# Nanobody substitutions against a RecJ OB domain-containing protein

The target was a RecJ OB domain-containing protein from Gammaproteobacteria.

Target sequence: MDYEKFYKELFAPLEEKYGVLDEDTITSFVGFSAGGPVSLSKIEDKNLYVTCELAVYPDQRVSSEGLKFELFSIGSHSDDWCRTVFTAIGELSFEAELGDRHKINITGLVEGPEATDKIQLHLFSKTKIGNETYGLYEVVDV

Starting nanobody, numbered sequentially along the chain: QVQLQESGGGLVQAGGSLRLSCAASGSIDDDTIVGWYRQAPGKQREFVAISFKGVEFEAGSVKGRFTISRDNAKNTVYLQMNSLEPEDTAVYYCNVKQGGDEYWGQGTQVTVSA

Modelled complex:
């Protein structure tokens, strides 16, 4: 799979609305499949962070809308919050079917001034790539 | 090797409550994935609830009525079941994933009478 082309297509609706993703994305030497934090792409001056590694794994469960997907947040949360929360929600997406308007309790996952008790997933876009349809879900505070 | 023992099932009237417990023979911590599943007669096993790393999530069919919790010091996982309906009648199974291994209990019967 050509991952660069795949993510360019998947992220096009996000880029149309919010602007072009920064070229030098957040990466991890220990990838998500090896137990490390999920990889993120970003628009740093807008605090926009999007996962760029979940939907390509065969074992991610399709959402209630029938989609493999990535997660994003804009304007509300730091890089560190997004990395921590999206890694946990990403892991959840391999264990349970998630979908639009689903609420997830994350009490205690993030400490300090950014502590968050609950988030909700909002379907942002559907994009057909090849024979399959992929989604972007916004993670919002409840 | 983790052994799981469910308890707390039984017969209850609709609208009632039950609390299921699952005792684990080994140590569980916040990174351990713990969950509840159920299987009604003639149906496939279905997801009920999961907890790990400070995340808790319940299936839509039981949302607002069931709550997963855990007490790691006691190596015990709980399912609080409120506002029970006859459609909740099933065998409830505890599930633990730890170190790449998956463990199941033998299940506890919950029967909700009209």
């Amino acid at each position: 799979m050509d991952y660069e082309k795949f993510y360019k297509e998947l992220f096009a609706p996000l880029e149309e609305k919010y602007g072009v993703l920064d070229e030098d994305t957040i990466t991890s030497f220990v990838g998500f499949s090896a137990g490390g934090p999920v990889s993120l792409s970003k628009i740093e001056d807008k605090n926009l962070y999007v996962t760029c590694e979940l939907a390509v794994y065969p074992d991610q469960r399709v959402s209630s809308e029938g989609l493999k997907f990535e997660l994003f947040s804009i304007g509300s949360h730091s890089d560190d919050w997004c990395r921590t929360v999206f890694t946990a929600i990403g892991e959840l997406s391999f264990e349970a079917e998630l979908g639009d308007r689903h609420k997830i309790n994350i009490t205690g996952l993030v400490e300090g001034p950014e502590a968050t008790d609950k988030i909700q997933l909002h379907l942002f876009s559907k994009t057909k790539i090849g024979n399959e349809t992929y989604g972007l879900y916004e993670v919002v505070d409840v | 090797q983790v052994q799981l023992q469910e308890s707390g099932g039984g017969l209850v009237q609709a609208g009632g409550s039950l609390r299921l417990s699952c005792a684990a023979s080994g140590s569980i911590d916040d990174d351990t994935i713990v969950g509840w599943y159920r299987q009604a007669p003639g149906k496939q096993r279905e997801f009920v609830a999961i907890s790990f790393k400070g995340v808790e999530f319940e299936a839509g069919s039981v949302k607002g009525r069931f709550t997963i919790s855990r007490d790691n010091a006691k190596n015990t996982v709980y399912l609080q079941m409120n506002s029970l309906e006859p459609e909740d009648t099933a065998v409830y199974y505890c599930n633990v994933k730890q170190g790449g291994d998956e463990y199941w209990g033998q299940g506890t019967q919950v029967t909700v009478s009209a």

All structures and binding effects described here were computed, not measured.

## E56D

The first candidate carried E56D in the nanobody's CDR2 and ranked worse than the starting design, which remained the reference. E56 had formed a backbone-to-backbone hydrogen bond with N105, in a strand of the target. With aspartate, the complex could not be modelled reliably. Since the original bond did not involve the side chain, it offered no obvious reason why a shorter acid should matter.

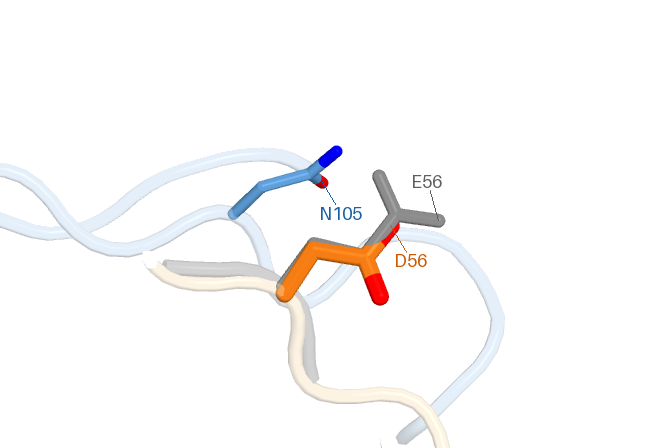
E56D near target N105, with the old side chain in gray, the new one in orange and target residues in blue. The close-ups each come from a single predicted structure, whose polar contacts are dashed; only those that persist from model to model count as bonds in the text.

## G54H

G54H, also in CDR2, was predicted to improve binding greatly. Glycine had only grazed target N105, I106, T107 and L109, whereas histidine rested against G108 and L109 in the loop following the strand. Its ring probably supplied a surface for that loop to meet, which glycine could not offer. This candidate became the reference.

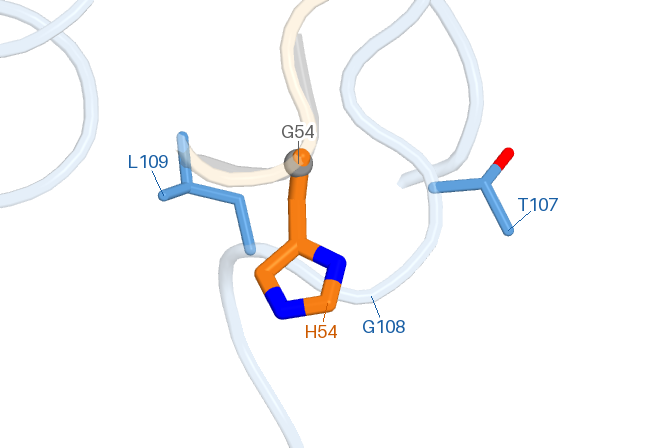
G54H beside target T107, G108 and L109.

## K97N

The calculation strongly disfavored K97N in CDR3. K97 had made a salt bridge with E95 on the target helix, and the asparagine candidate yielded no dependable binding geometry. Asparagine is shorter and neutral, so the loss of both reach and charge was a likely cause. Lysine was retained.

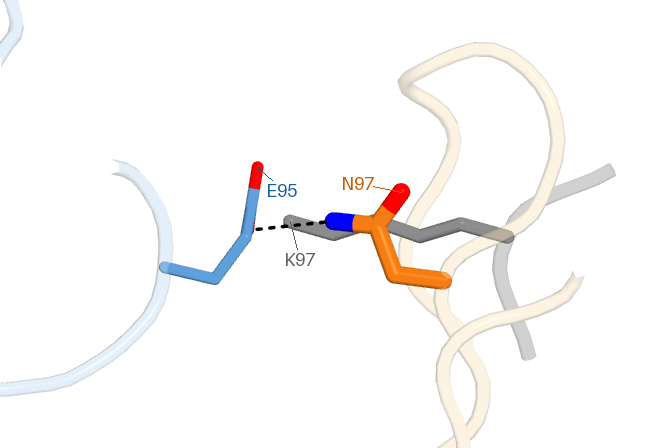
K97N with target E95.

## K97H

Histidine at the same position, K97H, ranked far worse than the reference. The model again failed to settle on a placement for the nanobody. Histidine is mostly uncharged at neutral pH and lacks lysine's flexible length, so both results suggested that target E95 needed a long, positive partner here.

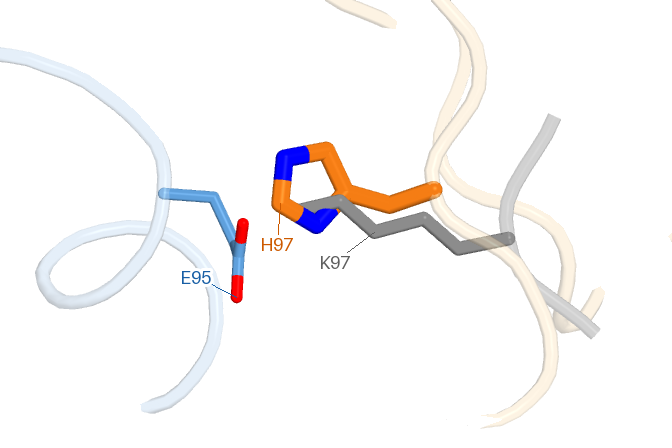
K97H with target E95.

## K53L

K53L in CDR2 was predicted to impair binding and was not kept. The lysine had paired with E91, the other glutamate on this face of the target helix, while leucine only brushed E91 and L109. Nanobody E56 gained a hydrogen bond to target N105, but that apparently did not make up for the missing salt bridge.

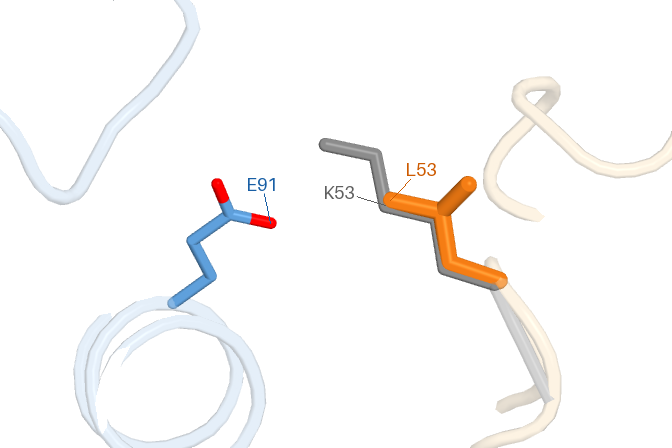
K53L with target E91.

## I33M

With I33M in CDR1, the ranking was essentially unchanged. Isoleucine had been at the edge of contact with target E95, and the longer methionine lay against it. Added nonpolar contact with a charged residue seemed to be worth little, and the reference stayed as it was.

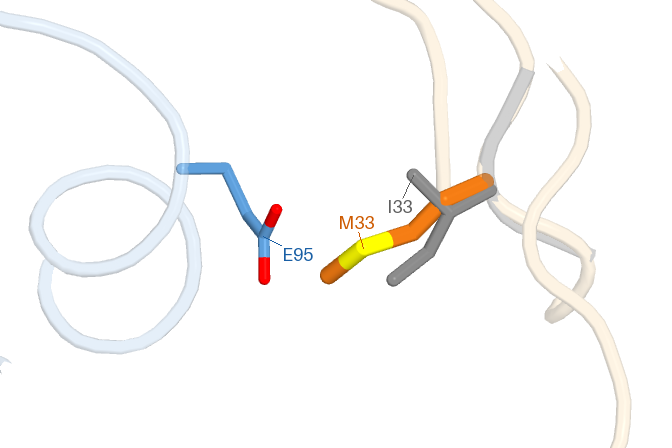
I33M with target E95.

## F57Q

The CDR2 substitution F57Q was strongly disfavored by the calculation. F57 had nestled among target L92, A96, L98, H102 and I104, a largely hydrophobic patch between helix and strand. With glutamine, no trustworthy complex emerged. A polar amide is a poor substitute for an aromatic ring in such surroundings, suggesting that F57 served as an anchor. It stayed in place.

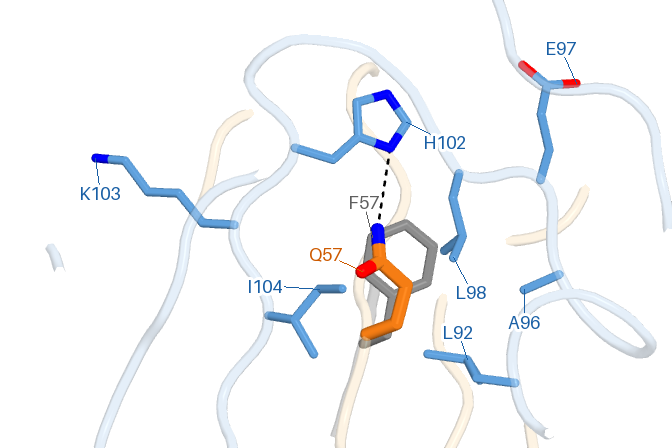
F57Q among target L92, A96, L98, H102 and I104.

## I33K

I33K ranked better and became the new reference, carrying H54 with it. Where isoleucine had scarcely reached target E95, lysine lay along both E91 and E95 and formed salt bridges with them. Methionine had also reached E95 without a predicted benefit, so the gain probably came from a positive charge placed within reach of both glutamates.

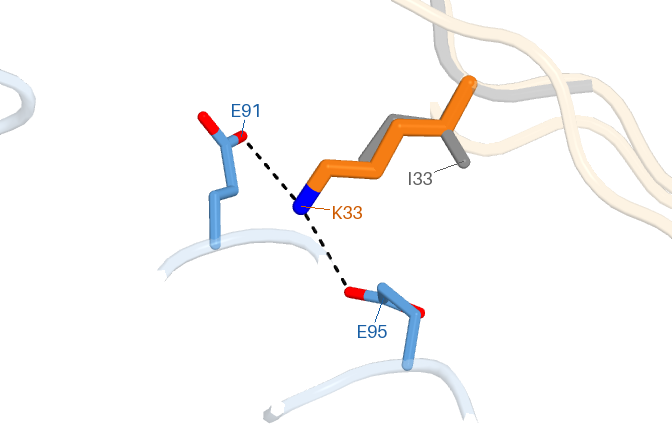
I33K with target E91 and E95.

## H54D

Replacing the CDR2 histidine through H54D was predicted to impair binding. Aspartate still sat against target G108 and L109, so the contacts alone did not explain the decline. A small, strongly hydrated carboxylate may have suited the leucine less well than a ring, or been unwelcome near the acidic helix. H54 was kept.

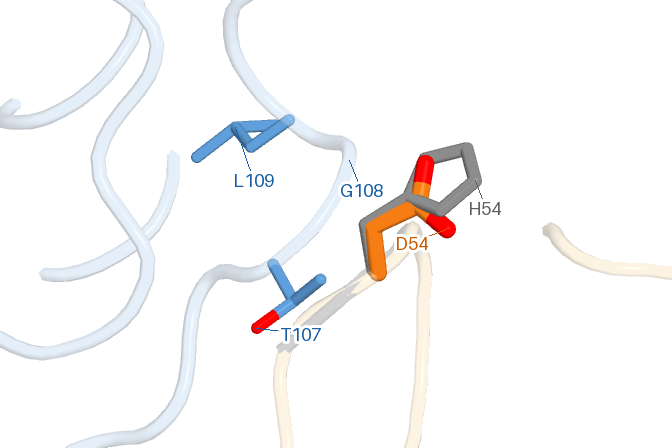
H54D beside target T107, G108 and L109.

## V34L

The calculation favored V34L in CDR1. Neither valine nor leucine made persistent contact with the target, leaving the gain unexplained by the interface. The larger side chain might have adjusted the nanobody's own packing next to K33, although that was only conjecture. L34 joined K33 and H54 in the reference.

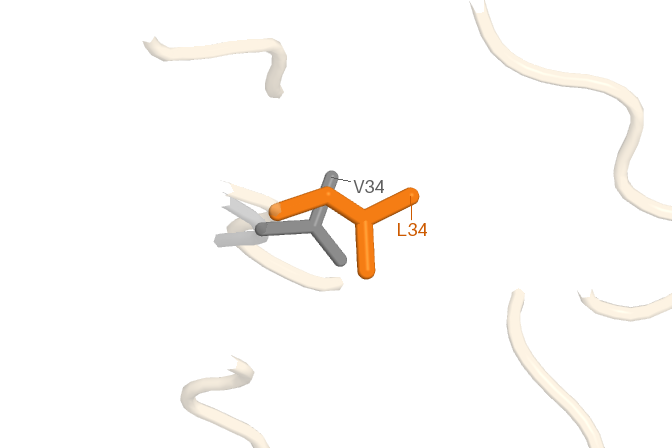
V34L, with no target residue close enough to be drawn.

## K33P

K33P ranked far worse. Proline lost the lysine's packing and salt bridges with target E91 and E95 and made no lasting contact of its own. In addition, nanobody K97 now lay near target R61, bringing positive charges together. The lost bridges, this repulsion and proline's constraint on the backbone could all have contributed, and the substitution was discarded.

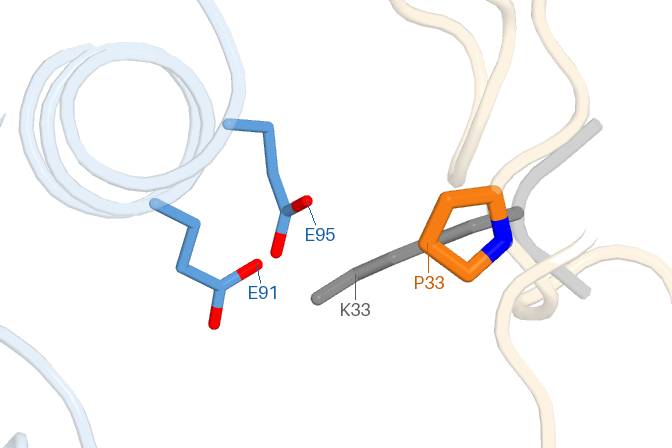
K33P with target E91 and E95.

## K53V

A large impairment of binding was predicted for K53V. The salt bridge to target E91 disappeared, and valine made only a glancing contact with L109. As with leucine, a nonpolar side chain apparently could not replace the charge pairing, and the shorter valine did not reach E91 at all. K53 remained.

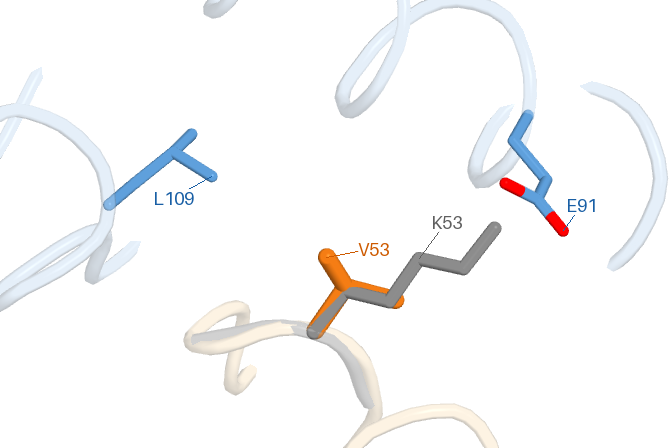
K53V with target E91 and L109.

## E56D with K33, L34 and H54

Applied to the updated reference, E56D was disfavored by the calculation and set aside. This time the complex could be modelled, and aspartate preserved the backbone hydrogen bond to target N105. The contacts therefore did not account for the result. One possibility was that glutamate better supports the extended backbone needed to pair with a strand, a preference consistent with both E56D candidates.

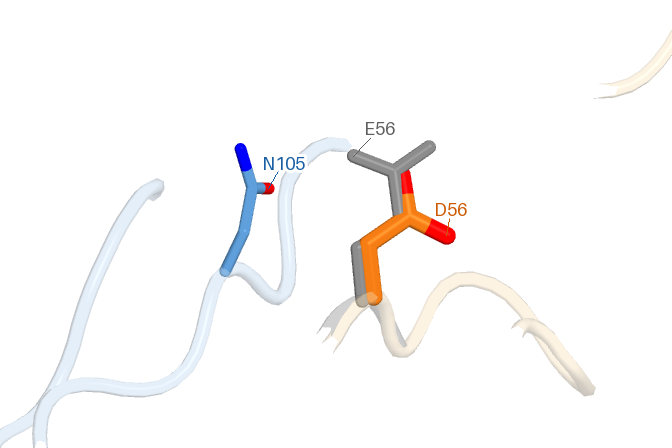
E56D near target N105 in the updated design.

## F52Y

F52Y in CDR2 ranked far worse than the reference. Tyrosine kept phenylalanine's contacts with target E91 and L92 and added hydrogen bonds to the backbone of A88 and L92. However, nanobody K33 no longer packed against target E95. Accommodating the hydroxyl may have shifted the fit along the helix, whose backbone groups are largely satisfied already. Extra hydrogen bonds did not mean a better design, and F52 was retained.

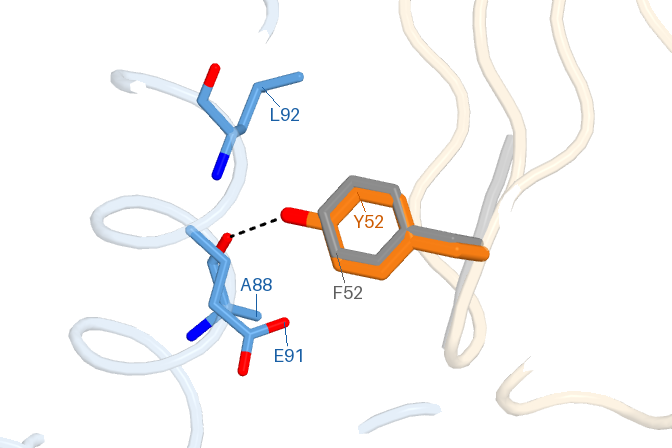
F52Y with target A88, E91 and L92.

## K33H

K33H was predicted to impair binding severely. Histidine only skimmed target E91 and E95, without the salt bridges that lysine had made to both. As at position 97, a shorter and mostly neutral ring seemed unable to stand in for lysine, which stayed.

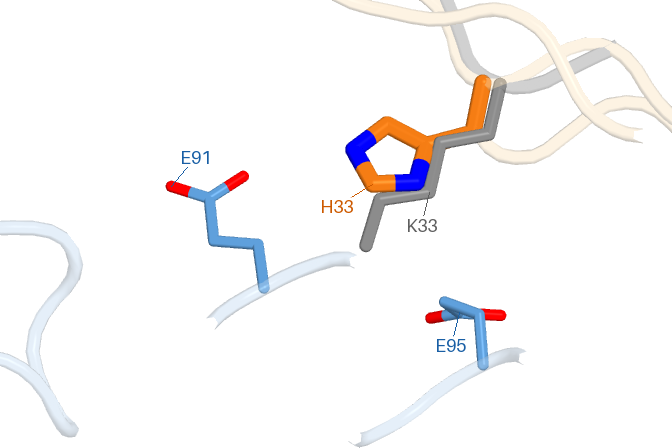
K33H with target E91 and E95.

## I50P

The calculation strongly disfavored I50P in CDR2. Isoleucine had leaned against target E95, and the proline candidate gave no reliable arrangement of the two proteins. Proline removes a backbone hydrogen-bond donor and restricts the chain, so it may have distorted the segment leading to F52, K53 and H54. The result could not separate that effect from the lost contact. I50 was kept.

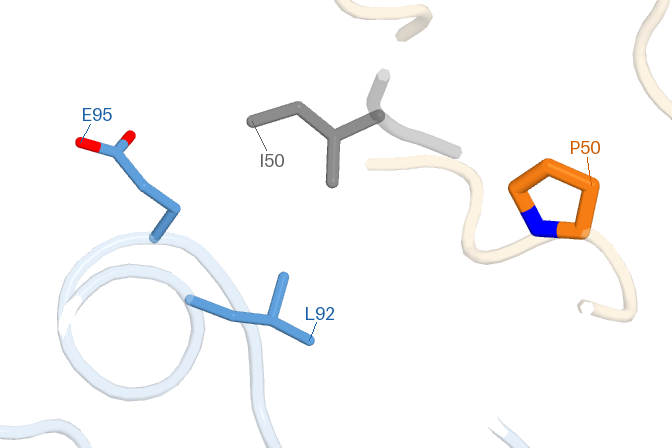
I50P near target L92 and E95, with the variant laid onto the earlier design's pose.

## K53R

K53R ranked worse, leaving the reference unchanged. Arginine maintained the salt bridge to target E91, so lost charge pairing was not the explanation. Its bulkier, planar end group may have fitted less comfortably. Together with the leucine and valine results, this suggested that both charge and shape mattered at position 53.

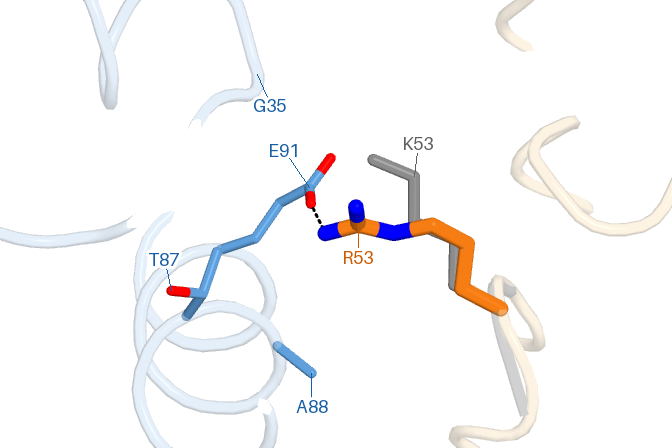
K53R near target G35, T87, A88 and E91.

## The final design

The best design combined I33K, V34L and G54H. It ranked far better than the starting nanobody, and its interface was predicted with confidence.

Final sequence: QVQLQESGGGLVQAGGSLRLSCAASGSIDDDTKLGWYRQAPGKQREFVAISFKHVEFEAGSVKGRFTISRDNAKNTVYLQMNSLEPEDTAVYYCNVKQGGDEYWGQGTQVTVSA

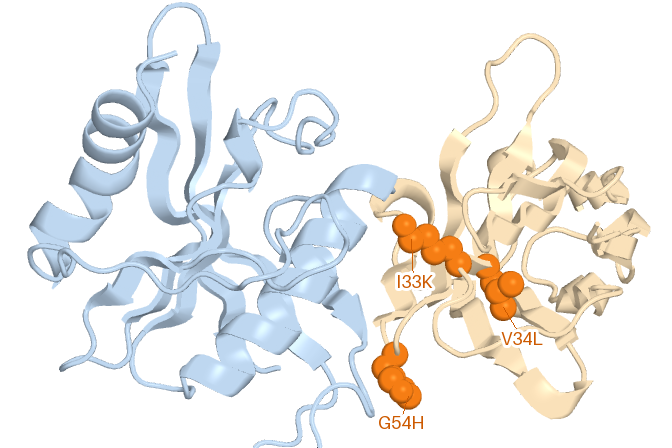
The final complex, with the target in pale blue, the nanobody in pale orange and the side chains that differ from the start as orange spheres.

## What the predictions favored for this target

The predictions favored lysines around the target's acidic helix: nanobody K53 facing E91, K97 facing E95, and K33 bridging both. Every replacement tried for these lysines ranked worse, including histidine at 33 and 97 and arginine at 53.

Beside these charges, the calculation favored phenylalanine at nanobody position 57, in the patch formed by target L92, A96, L98, H102 and I104, and at position 52, against E91 and L92. Nanobody I50 and framework F47 added nonpolar contact with target E95 and A96 respectively, although F47 was never varied. At the target's G108 and L109, histidine at position 54 was preferred to glycine or aspartate. Glutamate was preferred to aspartate at 56, where the backbone paired with target N105, and leucine to valine at 34, despite making no steady contact.

The changes to avoid, according to the predictions, were removing the lysine charges, adding polar groups at either of the CDR2 phenylalanines, placing aspartate at 54 or 56, and introducing proline at 33 or 50.